# Tuning an antibody Fv against copper resistance protein C

The starting design is an antibody Fv that sits against strands and neighboring loops of copper resistance protein C from Idiomarinaceae. All structures and binding outcomes here are computed predictions, not laboratory measurements.

Target: MKNLLKVALGAAMLLSISAHAHDELISSTPGDGTLLTASPSQIKLTFSGEVRLISVELLSDSGDTQALDFTMSRTAQAVKEIPVADDLSAGTYTVEWRAMSSDSHRMSGAFSFEVK

Starting design: VH: QVQLVQSGAEVKKPGSSVKVSCKASGGSFDSFAIGWVRQAPGQGLEWVGSVVPIFGTANYARKFQGRVTITADKSSNIAYMELTSLRFEDTAVYYCAREPVKKGEGGVIIEGHYMDVWGQGTTVTVSS VL: QSALTQPPSASGSPGQSVTISCTGTYNNIGKRDFVSWYQQHAGKVPKLMIFEVSKRPSGVPDRFSGSKSGNTASLTVSGLQAEDEADYYCSSLDTEEDEIVFGGGTKLTVL

Predicted structure:
């Protein structure tokens, strides 16, 4: 497993049907599984390609929806920044998102973070 | 074998609401989506909406936006479709159906947009 | 009005081939490969026959085939048999409105 990146160079062409078939969430702010010392002011989603973000919800541990200032756009974008309307209390939060991929598949995903 | 079993027939008055259940067996809700399709007497198929139960995210046909809520209870493997402000033209058989998905990196669910396993249907009659 | 246009009826004799058309727009048929076809016998639930334009689920006979050209998808039933008598619906994703749409259905009669 060490140096797997070095060995994978020759296999990339044979995996053209692999992880590149659909757009992916490649990063988020807050990051998945991170612990924050302050309430985040926004949720930032970065995808591997241009997607149309359909919805995003921020949920507390109890499943209660937290307010986000989100407006759906028909313009596909790789990066979307969504303001968090109110400061979050200490606790664990889950972001659930839904997007239309660049190849027009509806995708759904989630990630979590904690606020101290 | 995934099987979908729906709740029984309903007779409702105009202006009321109906909630139809769809219980999946033989598979976990984290491995597919649930679509809802209706068929009025003597008419064709019409998509109402879909839900991805593992995340609870739903998508609705614009025709039903504001009157329909589709939910899923992952722990019981039951999906629900609730339609409010019922009209005579809402009289139909309501089907739930499995929409196959692919799993992407990070647990992402990618919908296939087709329905391969169908429930038996729930007849909803709106009558005064 | 159905978003996808199908002929209301089609017919053929046993052993013949019948093609059912499904016409839409660039956004719901031409752009992507999300066409599916459903068979529904009278009083029964729909059954998936074709997905992703031309793919057959396990258990569907290879005499059912699908294709697409431009904004028109086609279901071809070759070697027509009596049990093929049913209603057939096409379906696709409207990629602009993010909705699954259906055709109005075609009643296939085996003569």

Binder residues carry H: for the heavy chain or L: for the light, numbered sequentially along each chain. Unprefixed residues, such as the histidine H105, belong to the target.

CDR-H3 pairs with a target strand, backbone to backbone, through H:I109 with S108 and H:E111 with R106. CDR-H2 covers S108 to A110 and reaches R98. CDR-L1 meets S102 to H105, while the acidic CDR-L3 faces R52 and R74.

1. This variant combines K to A at position H:102, I to A at H:109 and L to I at L:93. Originally these residues graze H22, pair with S108 and rest on S104, respectively. Predicted affinity decreases, so the starting design remains the current lead. H:A109 keeps the backbone bond, but L:I93 leaves S104 and only brushes M100 and R106. Poorer packing may explain this, though no swap is isolated.

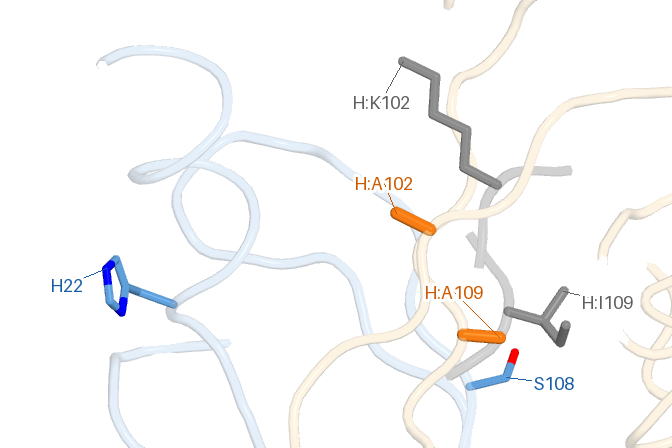
The alanine swaps at H:102 and H:109 with H22 and S108, showing old side chains in gray, new ones in orange and target residues in blue. In every panel, a dashed line is a polar contact in that particular model; the description keeps to bonds found in a majority of the models.

2. Consider E to R at position H:105, H to N at H:113 and D to E at L:98. H:E105 lies against like-charged E24, H:H113 contacts H105 and R106, and L:D98 salt-bridges R52 and touches M100 and R106. Predicted affinity is raised, and all three swaps carry forward. H:R105 hydrogen-bonds with E24 and L25, H:N113 bonds to R106, and L:E98 bridges to R98 and reaches I54. H:E99 also gains a salt bridge with R106. Relieving repulsion at E24 plausibly helps, but the credit belongs to the set.

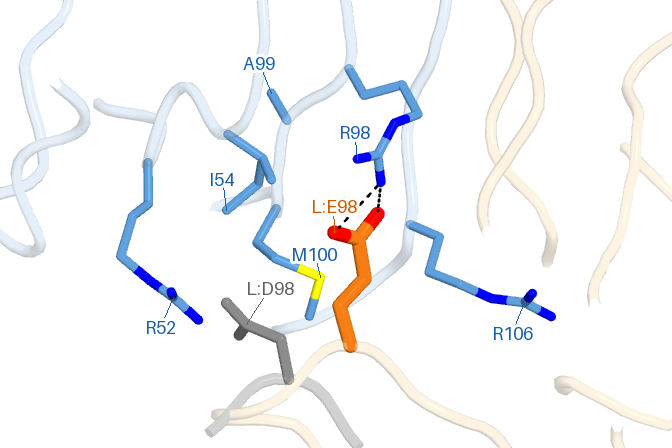
D to E at L:98, with R52, I54, R98, M100 and R106.

3. R to Y at position L:32 replaces a CDR-L1 arginine that hydrogen-bonds to S104 and the backbone of S102 and D103. The swap seems to diminish modelled affinity and is dropped. Tyrosine keeps the packing and the S104 bond but loses the backbone bonds, suggesting that this loop prefers arginine's multiple donors.

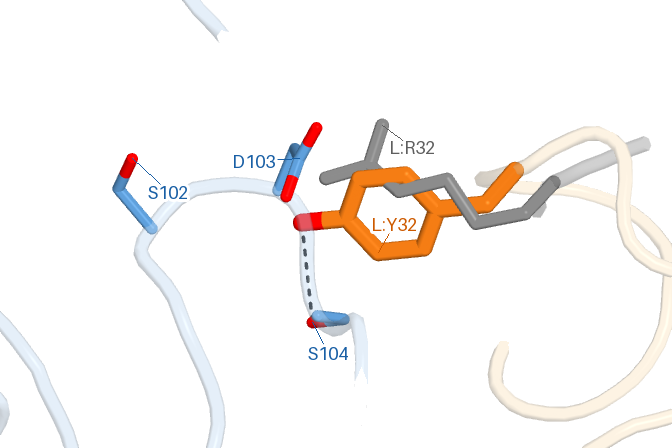
R to Y at L:32, with S102, D103 and S104.

4. V to A at position H:108 trims a CDR-H3 residue whose backbone now pairs with S108. Here is the call: predicted binding is flat, and valine stays. Alanine only skims W97 and S108, but H:I109 takes over the pairing, which may compensate.

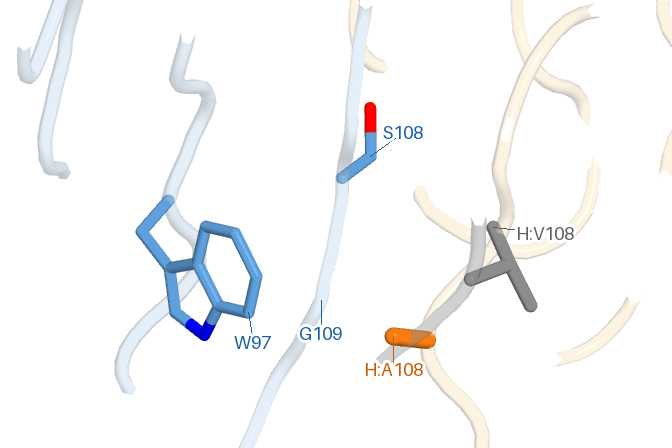
V to A at H:108, with W97, S108 and G109.

5. E to Q at position H:111 neutralizes a CDR-H3 residue whose backbone bonds to H105. With this swap, the current lead is expected to be outperformed, so the variant replaces it. H:Q111 lies against R106 and pairs with its backbone, while H:R105 gains a salt bridge with E24. An amide is cheaper to shield from water than an acid, which may let the loop settle against the strand.

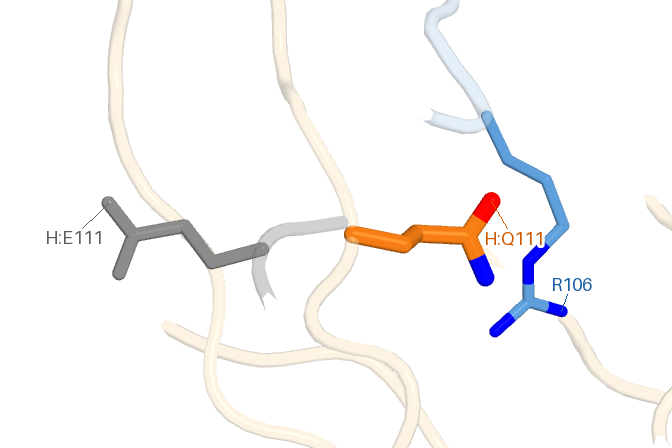
E to Q at H:111, with R106 and the old binder overlaid on the new pose.

6. L to D at position L:93 puts an acid where a CDR-L3 leucine leans on R106. In silico, this should lower affinity sharply, so leucine stays. Aspartate forms a salt bridge with R106, but H:G112 loses its backbone bond to that arginine. The new bridge probably cannot repay the cost of burying a charge and losing nonpolar packing.

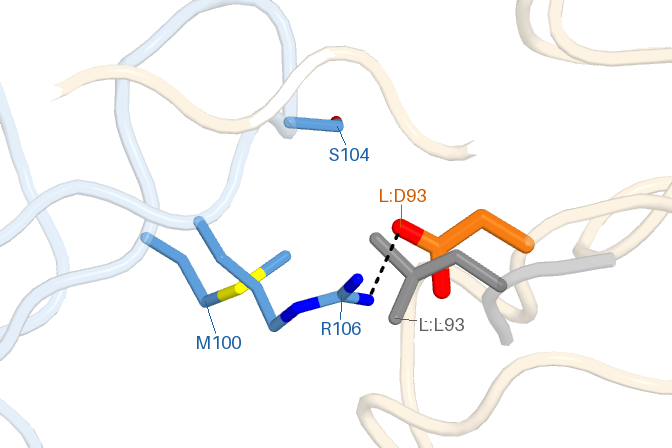
L to D at L:93, with M100, S104 and R106.

7. E to Y at position H:99 replaces the CDR-H3 glutamate that salt-bridges R106. The variant's predicted affinity decreases greatly, and it is set aside. Tyrosine hardly reaches R106, and light-chain bonds to D103 and R52 disappear. The glutamate appears to supply a well-placed countercharge that an aromatic ring cannot replace.

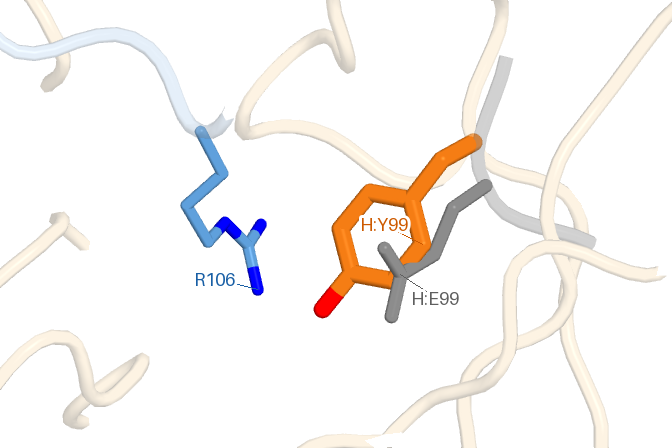
E to Y at H:99, with R106.

8. Consider G to D at position H:112, N to Y at H:113 and L to D at L:93, all at residues contacting R106. Computed affinity is lowered substantially, and the current lead stands. H:D112 grazes H105, H:Y113 bonds to the backbone of S104 and R106, and L:D93 bridges to R106 while H:E99 loses its bridge. Since L:D93 is harmful alone, it could account for much of the drop.

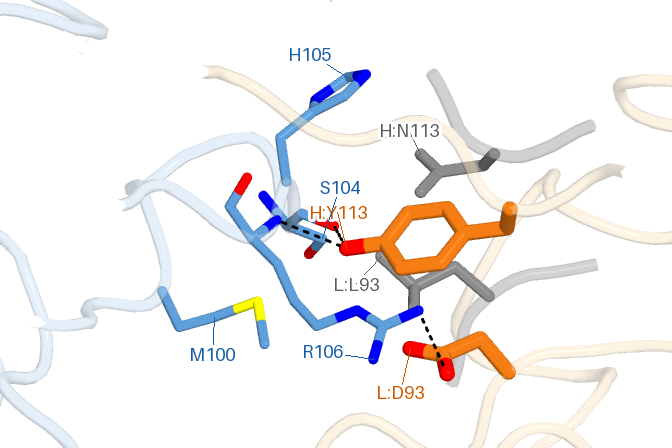
N to Y at H:113 and L to D at L:93, with M100, S104, H105 and R106.

9. F to N at position H:55 replaces a CDR-H2 ring lying across S108, G109 and A110. The swap seems to enhance predicted affinity and joins the current lead. Asparagine still covers S108 and G109, and both it and H:T57 now hydrogen-bond to S108. A compact polar group probably suits this serine better than a ring does.

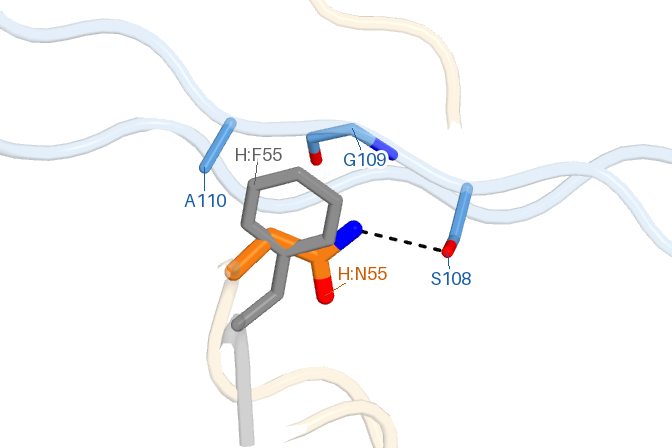
F to N at H:55, with S108, G109 and A110.

10. I to V at position L:100 shortens a CDR-L3 side chain resting on R106. The call is that modelled binding is flat, so isoleucine stays. Valine makes only glancing contact with R106, suggesting that the extra carbon contributes little.

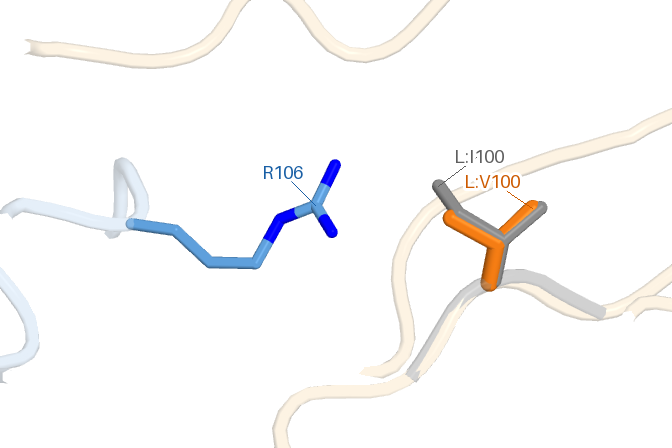
I to V at L:100, with R106 and the old binder overlaid on the new pose.

11. E to Y at position L:97 changes a CDR-L3 residue that just brushes R74. If this swap goes ahead, the current lead is predicted to be merely matched, so it is not adopted. Tyrosine finds no lasting contact, and L:E96 and L:E98 lose their bridges to R74. Those bridges may be dispensable.

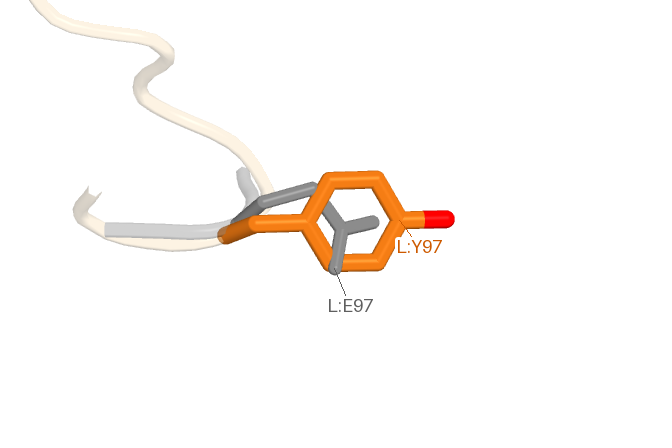
E to Y at L:97, with the old binder overlaid on the new pose and no target residue near enough to draw.

12. This variant makes E to Q at position H:99, N to H at H:113 and L to E at L:93. The old residues hold R106 by salt bridge, hydrogen bond and packing, respectively. In silico, the combination should lower affinity, and it is dropped. H:Q99 loses steady contact, H:H113 shifts to H105, and L:E93 bridges to R106. An acid at L:93 again looks like a poor substitute for the existing arrangement, though the swaps cannot be separated.

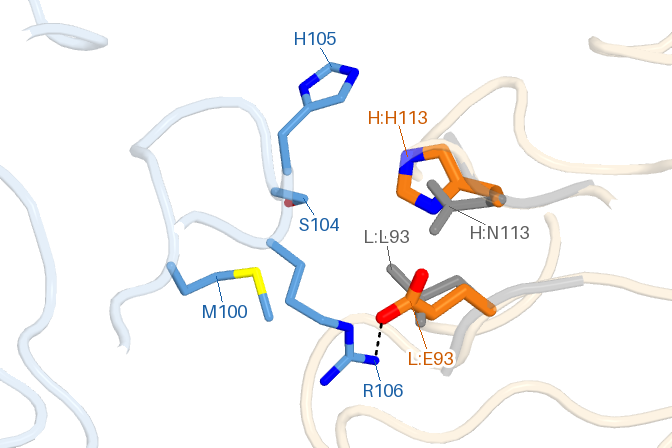
L to E at L:93 and N to H at H:113, with M100, S104, H105 and R106 and the old binder overlaid on the new pose.

13. Next come S to D at position H:50, G to R at H:106 and K to L at L:31. The serine hydrogen-bonds to R106, while the glycine grazes L25 and the lysine S104. Predicted affinity is maintained, and the current lead is unchanged. H:D50 bridges to R106, H:R106 bonds to the backbone of L25 and I26, and L:L31 still grazes S104. The contacts do not explain why these additions bring no gain.

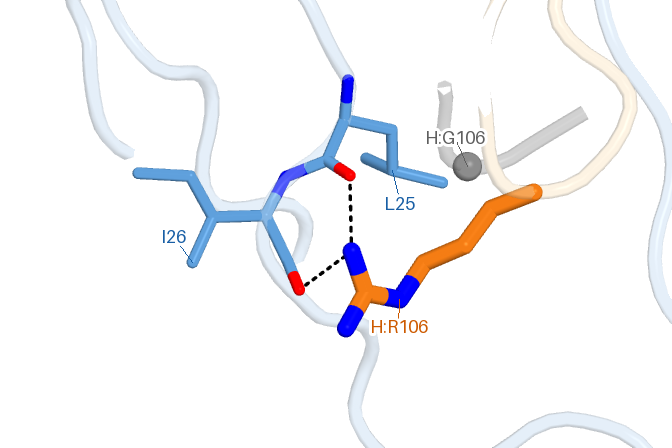
G to R at H:106, with L25 and I26.

14. Consider N to R at position H:55, where asparagine bonds to S108 and touches G109. Expected affinity is lowered, so asparagine stays. Arginine lies over G109 and A110 without the S108 bond. Phenylalanine also lacks that bond, supporting the inference that it matters.

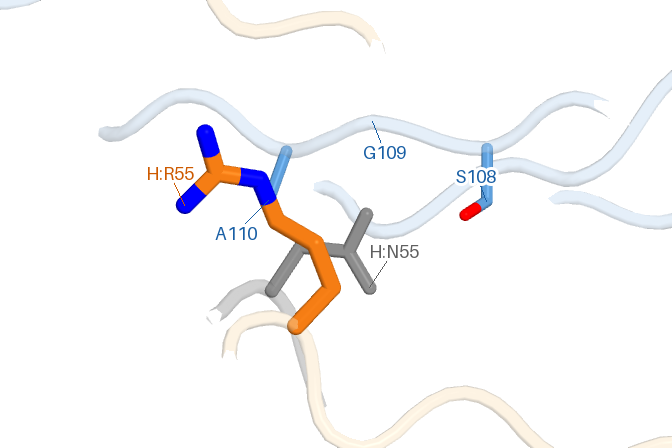
N to R at H:55, with S108, G109 and A110.

15. This variant combines G to I at position H:112, F to M at L:34 and E to G at L:97. Beforehand, the glycine backbone bonds to R106, the phenylalanine covers S104 and H105, and the glutamate skims R74. The swaps seem to leave predicted affinity intact and are not carried forward. L:M34 preserves the packing, while the other two make no stable contact. The H:G112 bond is apparently expendable in this combination.

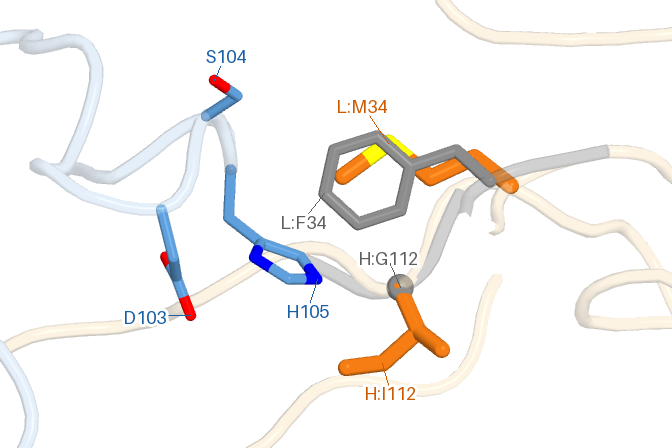
F to M at L:34 and G to I at H:112, with D103, S104 and H105.

16. Q to D at position H:111 changes the residue paired with the R106 backbone. Here the call is that predicted binding is far down, so glutamine stays. Aspartate instead makes a backbone bond to H105, as glutamate does just before variant 5. Negative charge seems unfavorable here, perhaps especially when held close to the backbone.

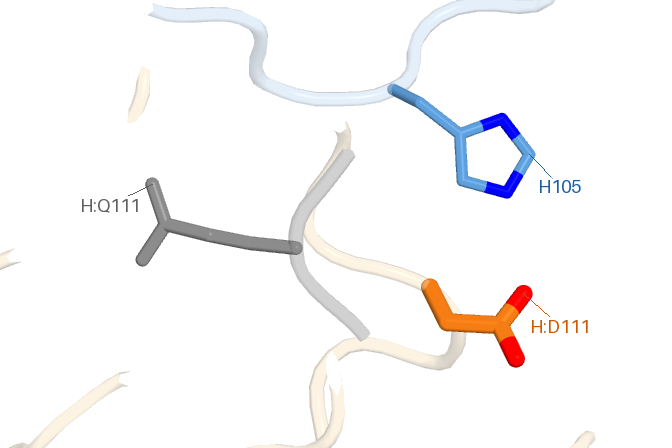
Q to D at H:111, with H105 and the old binder overlaid on the new pose.

The best design is variant 9, carrying H:N55, H:R105, H:Q111, H:N113 and L:E98. It is predicted to bind far better than the start, with a confidently modelled interface.

Final design: VH: QVQLVQSGAEVKKPGSSVKVSCKASGGSFDSFAIGWVRQAPGQGLEWVGSVVPINGTANYARKFQGRVTITADKSSNIAYMELTSLRFEDTAVYYCAREPVKKGRGGVIIQGNYMDVWGQGTTVTVSS VL: QSALTQPPSASGSPGQSVTISCTGTYNNIGKRDFVSWYQQHAGKVPKLMIFEVSKRPSGVPDRFSGSKSGNTASLTVSGLQAEDEADYYCSSLDTEEEEIVFGGGTKLTVL

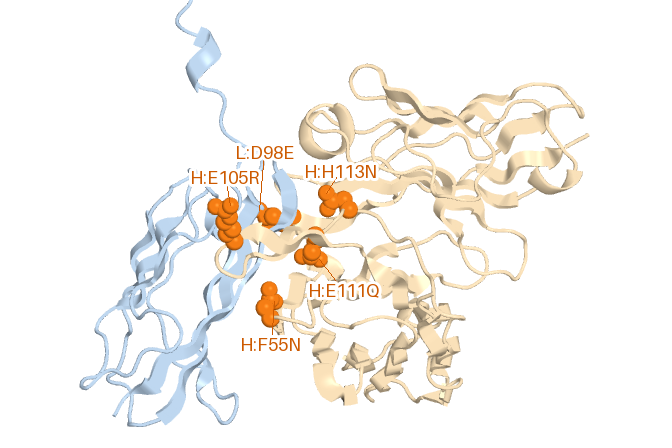
The final complex, with the target pale blue, the binder pale orange and side chains that differ from the start as orange spheres.

The predictions favor a binder built around R106 and S108, with H:109 and H:111 pairing along their backbone. R106 is best served by glutamate at H:99, a neutral amide at H:111 and nonpolar leucine at L:93. S108 favors a small hydrogen-bonding partner at H:55, and S102 to S104 favor arginine at L:32. H:R105 near E24, H:N113 and L:E98 are supported as a group. The changes to avoid are acids at H:111 or L:93, bulky residues at H:55, and removal of H:E99 or L:R32. Even beside a target arginine, an acid is predicted to help only in certain positions.